The binder, a nanobody, covered a mostly helical surface of its target, where oily and aromatic side chains lay among charged ones. That target was ABC-three component system middle component 8 from Bacillales, or possibly one domain of it. All structures and binding changes described here were predicted by a computational model, not observed in an experiment.

Target sequence: MLIPHKYMNLEKSVLKMSGSIIEVFLNNKTIEFDYLFKIIERKYGIEIYELFIPSLSLLYCLGKINYIVEEDLLEWRNED

Starting nanobody: QVQLQESGGGSVQAGGSLTLSCAASGYTKYILEMGWFRQAPGKENEGVAAIDVVFGETTYADSVKGRFTISRDNAKDTVYLRMNSLKPEDTAIYYCASENLDTKGGQPQIYWGQGTQVTVSS

This is the structural model for those sequences.
């Protein structure tokens, strides 16, 4: 049995939030995890609790961001 | 840690226009939103317009929609309020405000300017 509506809606929401995260990085090489969370929370409200980690994971898997554990920072990767 | 300096207030006839400016200085790295509030004599403080600093999304009070425009110059940490078709009811002290993250992991705080008087005569 296919459950395409639920899966496809989540992907669209994750892509949308990932785009907003990319917009943050247009003006920021690095940003604290908590600051990014608060910025995106103001735009998406309660949806952040479901979508934020998947959106970061997508950007990480695409090679667009790194996480710097010791400083709790996210860093934009310019893979030239 | 953020200082806000308003300018551009003054007196104008009804139907006229004014542009207010608010320059932010000090620790401006994590400004989340900037906006304008106003207080008329004998009235409560009223939110007028706000702009999200990161995404550029704007919000307006119903009483000013279509007449007022908020904008931001990112290079100067300055927001503007262009006020057109002014009415005597717009007479108030206008305050700039910013919502900031002042410390790593801290709660957002609101900073206020000193205010600038706008007077609209009939």
């Amino acid at each position: 049995m296919l459950i395409p509506h639920k899966y496809m809606n989540l992907e669209k929401s994750v892509l949308k939030m990932s785009g907003s995260i990319i917009e943050v990085f247009l003006n920021n090489k690095t940003i604290e995890f908590d600051y990014l969370f608060k910025i995106i929370e103001r735009k998406y409200g309660i949806e952040i609790y479901e979508l934020f980690i998947p959106s970061l994971s997508l950007l990480y898997c695409l090679g667009k961001i790194n996480y710097i554990v010791e400083e709790d920072l996210l860093e934009w990767r310019n893979e030239d | 840690q953020v200082q806000l300096q308003e300018s551009g207030g003054g007196s104008v006839q009804a139907g006229g226009s004014l542009t207010l400016s608010c320059a932010a200085s000090g620790y401006t790295k994590y400004i989340l939103e900037m906006g304008w509030f106003r207080q008329a004599p004998g009235k409560e403080n009223e939110g007028v317009a706000a702009i999200d600093v990161v995404f550029g999304e704007t919000t307006y009070a119903d009483s000013v929609k279509g007449r007022f425009t908020i904008s931001r110059d990112n290079a100067k940490d300055t927001v503007y309020l262009r006020m057109n078709s002014l009415k005597p009811e717009d007479t108030a002290i206008y305050y700039c405000a910013s919502e900031n993250l002042d410390t790593k992991g801290g709660q957002p705080q609101i900073y206020w300017g000193q205010g600038t008087q706008v007077t609209v005569s009939s």

Residues are numbered sequentially along each chain, not by an antibody scheme. The covered surface included the target's Val24, Tyr35, Lys38, Ile39, Arg42 and Lys43 in helices, and its Glu32 in a strand. The nanobody reached it with the loops CDR1, CDR2 and CDR3. Every replacement was made in the binder, starting from the best design so far, and was carried forward only if its design took that place.

## Design 1: positions 30 and 54

Consider tyrosine 30 to leucine and valine 54 to leucine. In CDR1, Tyr30 had hydrogen-bonded to the target's Glu32 and rested on its Tyr35; in CDR2, Val54 had touched its Val24 and Ile39. Relative to the starting design, predicted affinity was lowered. No reliable pose emerged, but a lost hydrogen bond or crowding at 54 could have contributed.

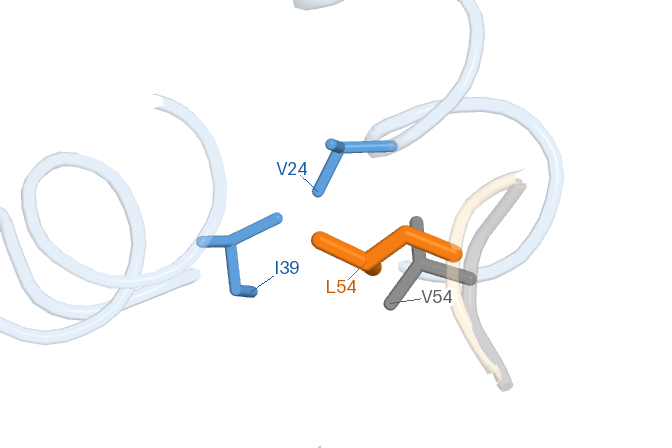
Valine 54 to leucine, laid onto the earlier pose by target Val24 and Ile39, with the old side chain gray, the new one orange and target residues blue. Only one of the repeated predictions is pictured each time, with dashes for its possible hydrogen bonds; the discussion ignores those that don't recur across predictions.

## Design 2: positions 30 and 32

Tyrosine 30 to glutamate came with leucine 32 to isoleucine, where Leu32 in CDR1 had leaned on the target's Arg42. Predicted binding was worse than that of the best design so far. The pose was uncertain, though an acid at 30 might have been repelled by the target's Glu32.

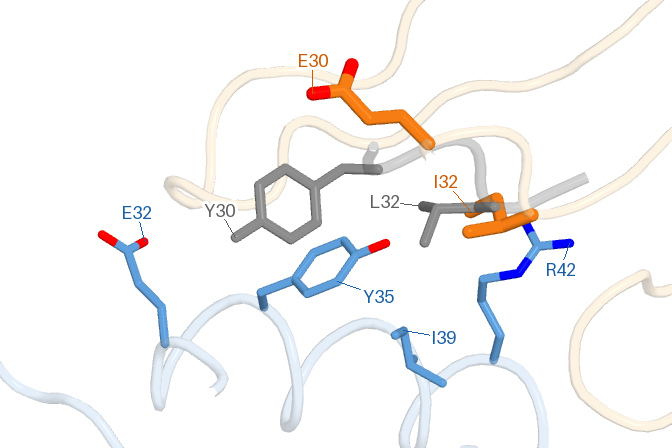
Tyrosine 30 to glutamate and leucine 32 to isoleucine, with target Glu32, Tyr35, Ile39 and Arg42.

## Design 3: positions 30 and 55

Tyrosine 30 to isoleucine was paired with phenylalanine 55 to methionine. Phe55, in CDR2, had lain across the target's Ser20, Glu23, Val24, Ile39 and Lys43. With these replacements, the model suggested, the binder might well bind less avidly. It could not be placed with confidence, and either lost ring could have been responsible.

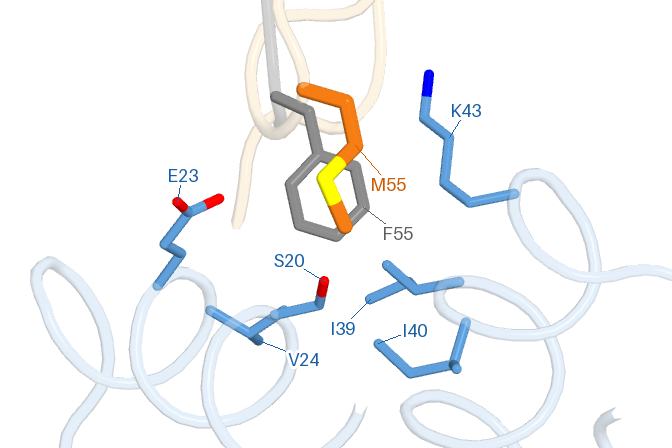
Phenylalanine 55 to methionine, with target Ser20, Glu23, Val24, Ile39 and Lys43.

## Design 4: positions 30 and 57

Tyrosine 30 to isoleucine now came with glutamate 57 to tyrosine. Glu57, in CDR2, had formed a salt bridge with the target's Lys43. Versus the best design so far, this one was predicted to bind about equally well. Its pose was unresolved, but the tie hinted that neither original residue was indispensable and cast suspicion on Met55 in design 3.

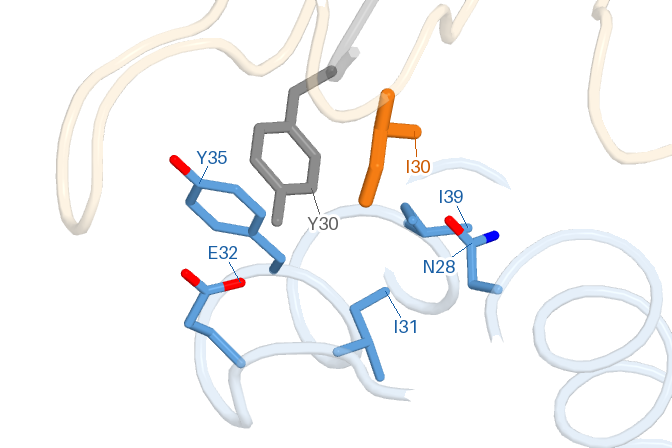
Tyrosine 30 to isoleucine, with target Asn28, Ile31, Glu32, Tyr35 and Ile39.

## Design 5: positions 32 and 55

Leucine 32 to isoleucine and phenylalanine 55 to methionine were tried together, altering the residues against the target's Arg42 and its Val24–Ile39 patch. Binding dropped, per the model, and no dependable pose was found. Flexible methionine may have covered that patch less well than a flat ring, although Ile32 could have shared the blame.

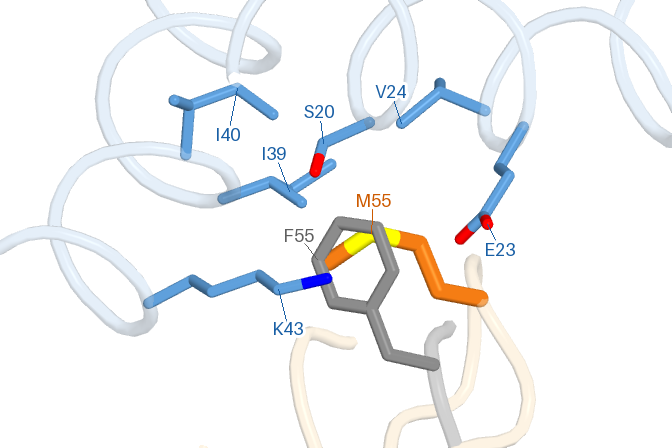
Phenylalanine 55 to methionine, near target Val24, Ile39, Ile40 and Lys43.

## Design 6: positions 52 and 104

The replacements were aspartate 52 to glutamate and lysine 104 to arginine. Asp52, in CDR2, had a salt bridge to the target's Arg42; Lys104, in CDR3, lay against its Glu32 and Tyr35, with a backbone hydrogen bond to the latter. The pair produced roughly equivalent predicted binding. The geometry stayed unclear, but keeping both charges may have preserved the attraction.

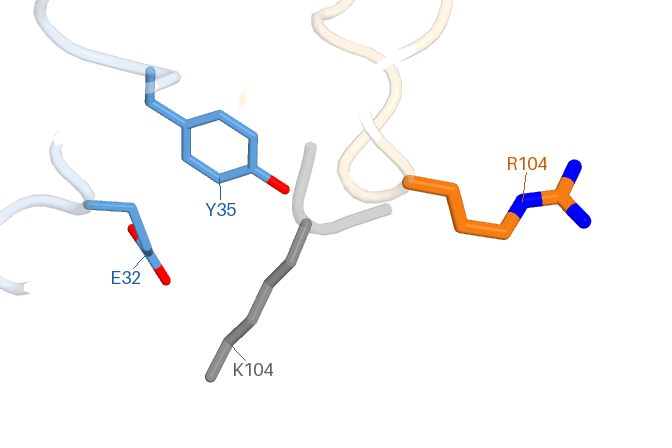
Lysine 104 to arginine, laid onto the earlier pose by target Glu32 and Tyr35.

## Design 7: positions 33 and 55

Consider glutamate 33 to lysine with phenylalanine 55 to methionine. Glu33, in CDR1, had also formed a salt bridge with the target's Arg42. Relative to the best design so far, computed affinity was lowered, and the pose was doubtful. Lysine might have repelled Arg42, but Met55 had accompanied losses before.

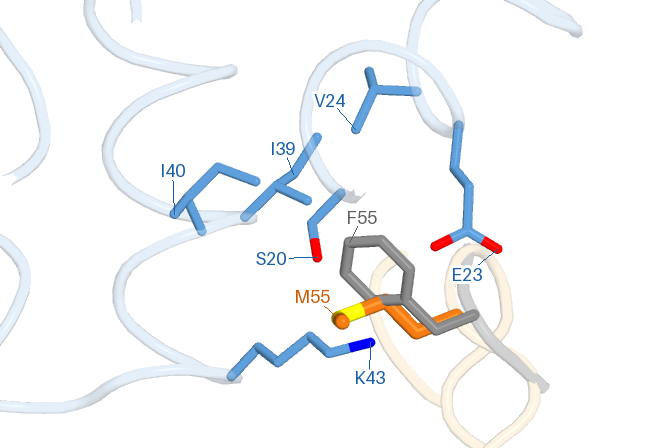
Phenylalanine 55 to methionine, laid onto the earlier pose near target Val24, Ile39 and Lys43.

## Design 8: positions 33 and 106

Glutamate 33 to tryptophan changed a partner of the target's Arg42, and glycine 106 to glutamine changed a CDR3 residue that grazed its Lys38. Predicted binding was on par with that of the best design so far. Trp33 lay against Arg42, Gln106 brushed the target's Asp34, and CDR1 gained contacts with its Glu32 and Tyr35. Aromatic rings pair well with arginine, which may have offset the lost salt bridge.

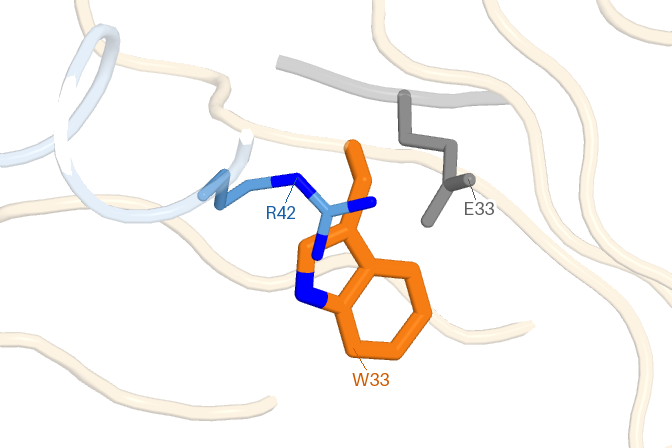
Glutamate 33 to tryptophan, with target Arg42.

## Design 9: positions 55 and 104

Phenylalanine 55 to lysine and lysine 104 to aspartate altered the residues on the target's Val24–Ile39 patch and beside its Glu32. With these, the binder was expected to bind less avidly. No trustworthy pose was available, but a charge on oily surface and an acid beside an acid were both plausible costs.

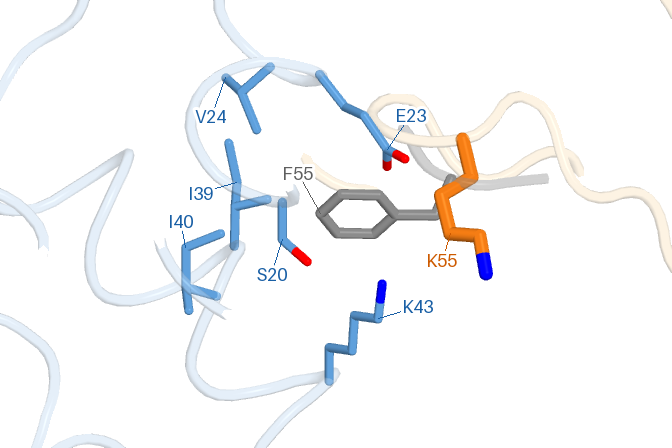
Phenylalanine 55 to lysine, with target Glu23, Val24, Ile39 and Lys43.

## Design 10: positions 104 and 105

Lysine 104 to arginine returned with glycine 105 to threonine. In CDR3, Gly105 had only skimmed the target's Asp34 and Lys38. Versus the best design so far, this one bound about equally well in the model. The pose shifted, and neither new residue held a lasting contact. CDR1 gained contacts with the target's Glu32 and Tyr35, perhaps making up for those of Lys104.

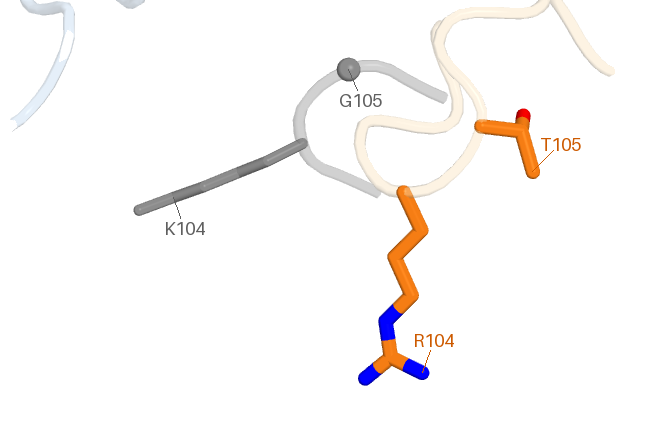
Lysine 104 to arginine and glycine 105 to threonine, with the old binder laid onto the new pose and no target residue close enough to draw.

## Design 11: positions 55 and 107

Phenylalanine 55 to glutamate was tried with glutamine 107 to tyrosine, where Gln107 in CDR3 had just reached the target's Lys38. Binding dropped, per the model, with no settled pose. Methionine, lysine and glutamate at 55 had now all accompanied losses, suggesting that the ring mattered, although it was never replaced alone.

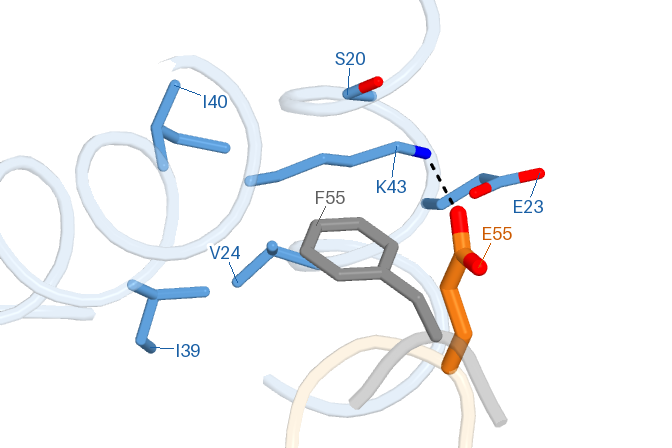
Phenylalanine 55 to glutamate, with target Glu23, Val24, Ile39 and Lys43.

## Design 12: position 31

Isoleucine 31 to phenylalanine changed a CDR1 residue with no regular target contact. Compared with the best design so far, it produced about equivalent predicted binding. A few contacts appeared elsewhere, but Phe31 found no steady partner either, so this side chain probably mattered little.

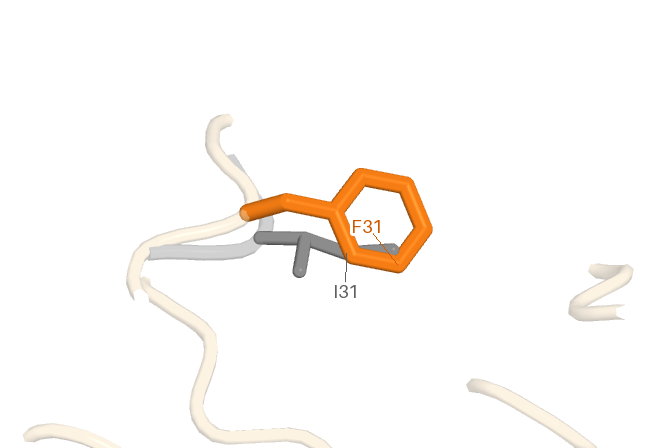
Isoleucine 31 to phenylalanine, with the old binder laid onto the new pose and no target residue close enough to draw.

## Design 13: positions 106 and 108

Consider glycine 106 to arginine and proline 108 to leucine, both in CDR3. Gly106 had grazed the target's Lys38, and Pro108 had no lasting contact. Predicted affinity was neither clearly raised nor lowered. The pose was uncertain, though the tie fitted positions at the fringe of the interface.

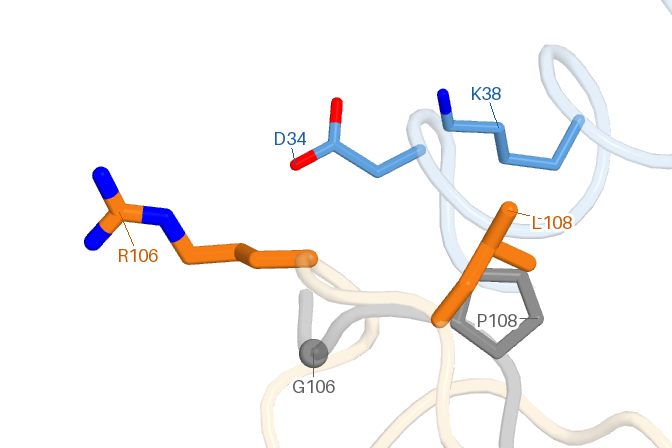
Glycine 106 to arginine and proline 108 to leucine, with target Asp34 and Lys38.

## Design 14: positions 30 and 101

Tyrosine 30 to histidine came with leucine 101 to phenylalanine. Tyr30 had touched the target's Glu32 and Tyr35, and Leu101, in CDR3, its Tyr35 and Lys38. Predicted binding was better than that of the best design so far, still the starting one, and both replacements were carried forward.

His30 kept the hydrogen bond to Glu32 and lay against both it and Tyr35. Phe101 extended its coverage to the target's Asp34. Nearby, the binder's Ile31 gained a backbone hydrogen bond to Tyr35, and Leu32 reached Tyr35 and Lys38. A compact polar ring and a broader oily one may have fitted better around Tyr35, but their shares could not be separated.

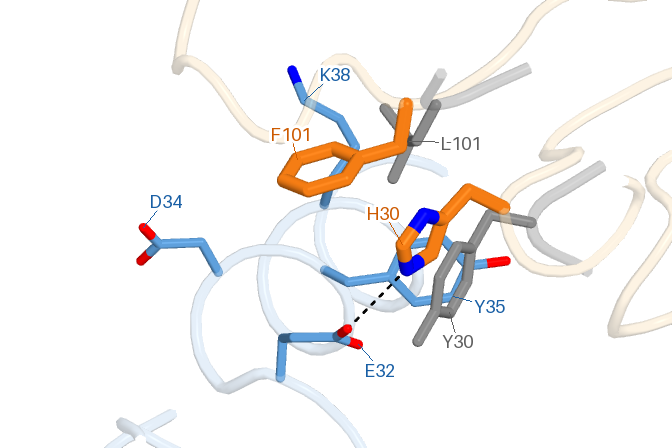
Tyrosine 30 to histidine and leucine 101 to phenylalanine, with target Glu32, Asp34, Tyr35 and Lys38.

## Design 15: positions 100 and 103

Asparagine 100 to lysine and threonine 103 to arginine changed CDR3 residues that had no steady target contact in design 14. With them, the model suggested, the binder might well bind more avidly, and both were kept. Arg103 lay against the target's Glu32 and formed a salt bridge with its Asp34, while the binder's Lys29 lost a backbone hydrogen bond to Tyr35. Lys100 found no partner. A long cation reaching this acidic edge was the likelier explanation, though it was not tested alone.

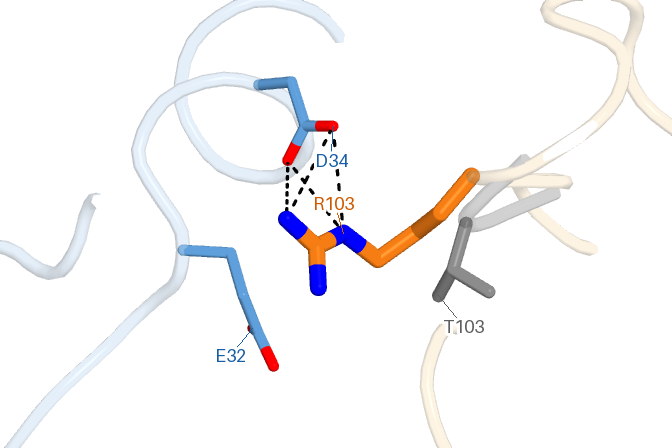
Threonine 103 to arginine, with target Glu32 and Asp34.

## Design 16: positions 57 and 101

The replacements were glutamate 57 to glutamine and phenylalanine 101 to isoleucine. Glu57 had paired with the target's Lys43, and Phe101 had covered its Asp34, Tyr35 and Lys38. Versus the best design so far, this one was predicted to bind worse.

Gln57 made no lasting contact, Ile101 retained only Lys38, and Arg103 lost its hold on the acidic edge. New polar contacts from the binder's Lys104 and Gly105 apparently did not compensate. Since design 4 had tolerated losing Glu57, the missing ring seemed the likelier cause.

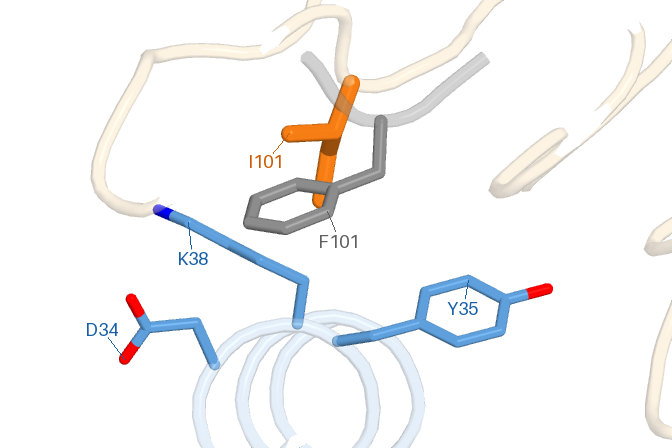
Phenylalanine 101 to isoleucine, with target Asp34, Tyr35 and Lys38.

## Design 17: position 54

Valine 54 to alanine was tried alone, where Val54 had rested against the target's Ile39. Binding rose, per the model, and the replacement was kept. Ala54 only brushed Ile39, so added contact did not explain the gain. Relief of crowding was possible, and would fit the loss seen with the leucine-bearing design 1.

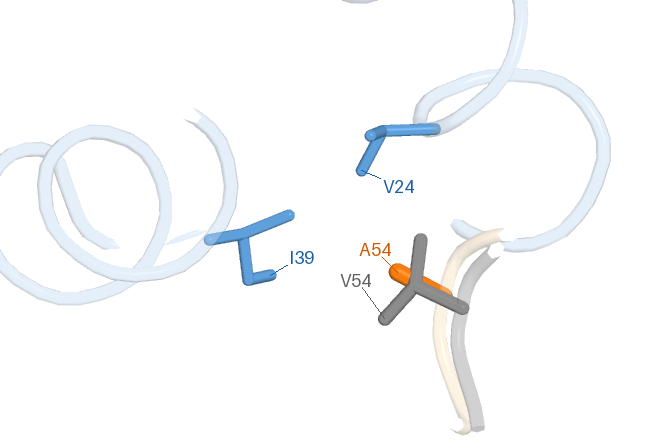
Valine 54 to alanine, with target Val24 and Ile39.

## Design 18: positions 57 and 105

Glutamate 57 to threonine came with glycine 105 to threonine. Glu57 still paired with the target's Lys43, while Gly105 had no regular contact. Compared with the best design so far, they produced tighter predicted binding, and both were kept.

Neither threonine held the target steadily. Instead, the binder's Leu32 gained contact with the target's Ile39, Glu33 with its Arg42, and Arg103 with its Asp34. The loops may have settled differently, but the contacts did not reveal which replacement helped.

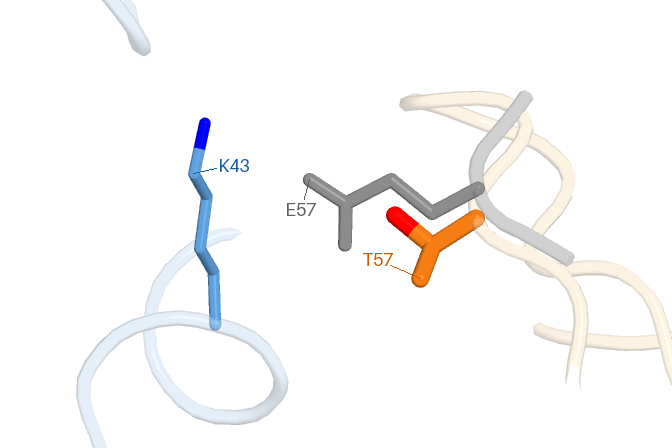
Glutamate 57 to threonine, with target Lys43.

## Design 19: positions 30 and 32

Consider histidine 30 to phenylalanine and leucine 32 to serine. His30 had hydrogen-bonded to the target's Glu32 and touched its Tyr35, while Leu32 spanned its Tyr35, Lys38, Ile39 and Arg42. Relative to the best design so far, predicted affinity was sharply lowered, and no credible pose remained. Phenylalanine could not make that hydrogen bond, and small, polar serine probably left much of the helix uncovered. Either or both could have driven the loss.

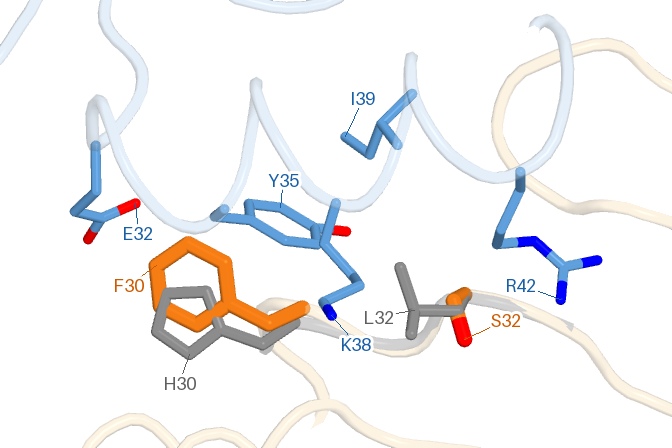
Histidine 30 to phenylalanine and leucine 32 to serine, laid onto the earlier pose by target Glu32, Tyr35, Lys38, Ile39 and Arg42.

## What this target wanted

Design 18 was the best overall, with a confidently modelled interface and far better predicted binding than the start. It carried His30, Ala54, Thr57, Lys100, Phe101, Arg103 and Thr105.

Final nanobody: QVQLQESGGGSVQAGGSLTLSCAASGYTKHILEMGWFRQAPGKENEGVAAIDVAFGTTTYADSVKGRFTISRDNAKDTVYLRMNSLKPEDTAIYYCASEKFDRKTGQPQIYWGQGTQVTVSS

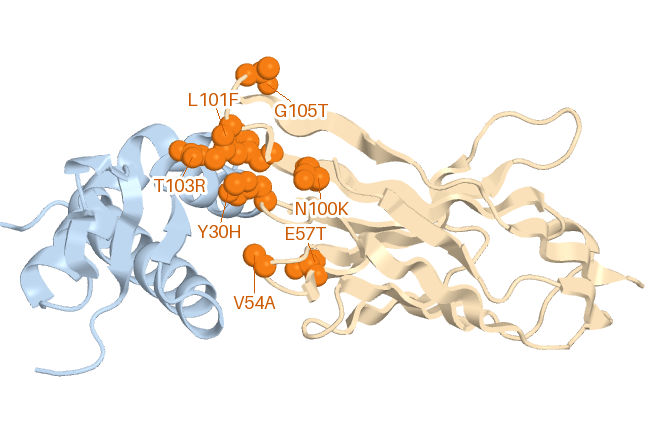
The whole final complex, with the target pale blue, the binder pale orange and side chains that differ from the start as orange spheres.

The predictions favored covering the target's exposed helical surface with oily side chains: Leu32 between the target's Tyr35 and Arg42, Phe55 over its Val24 and Ile39, and Phe101 against its Tyr35 and Lys38. Beside Phe55, they preferred a small residue at 54, the only gain traced to a single replacement.

Around that core, they favored matching polar partners: His30 for the target's Glu32, Arg103 for its Asp34, and the acids Glu33, Asp52 and Glu99 for its Arg42. The binder's Ile31 held Tyr35 through its backbone, and the salt bridge from 57 to the target's Lys43 appeared dispensable.

Although the evidence came from paired replacements, the predictions argued against removing the rings at 55 or 101, swapping out Leu32, enlarging 54, or placing like charges opposite the target's Glu32 or Arg42.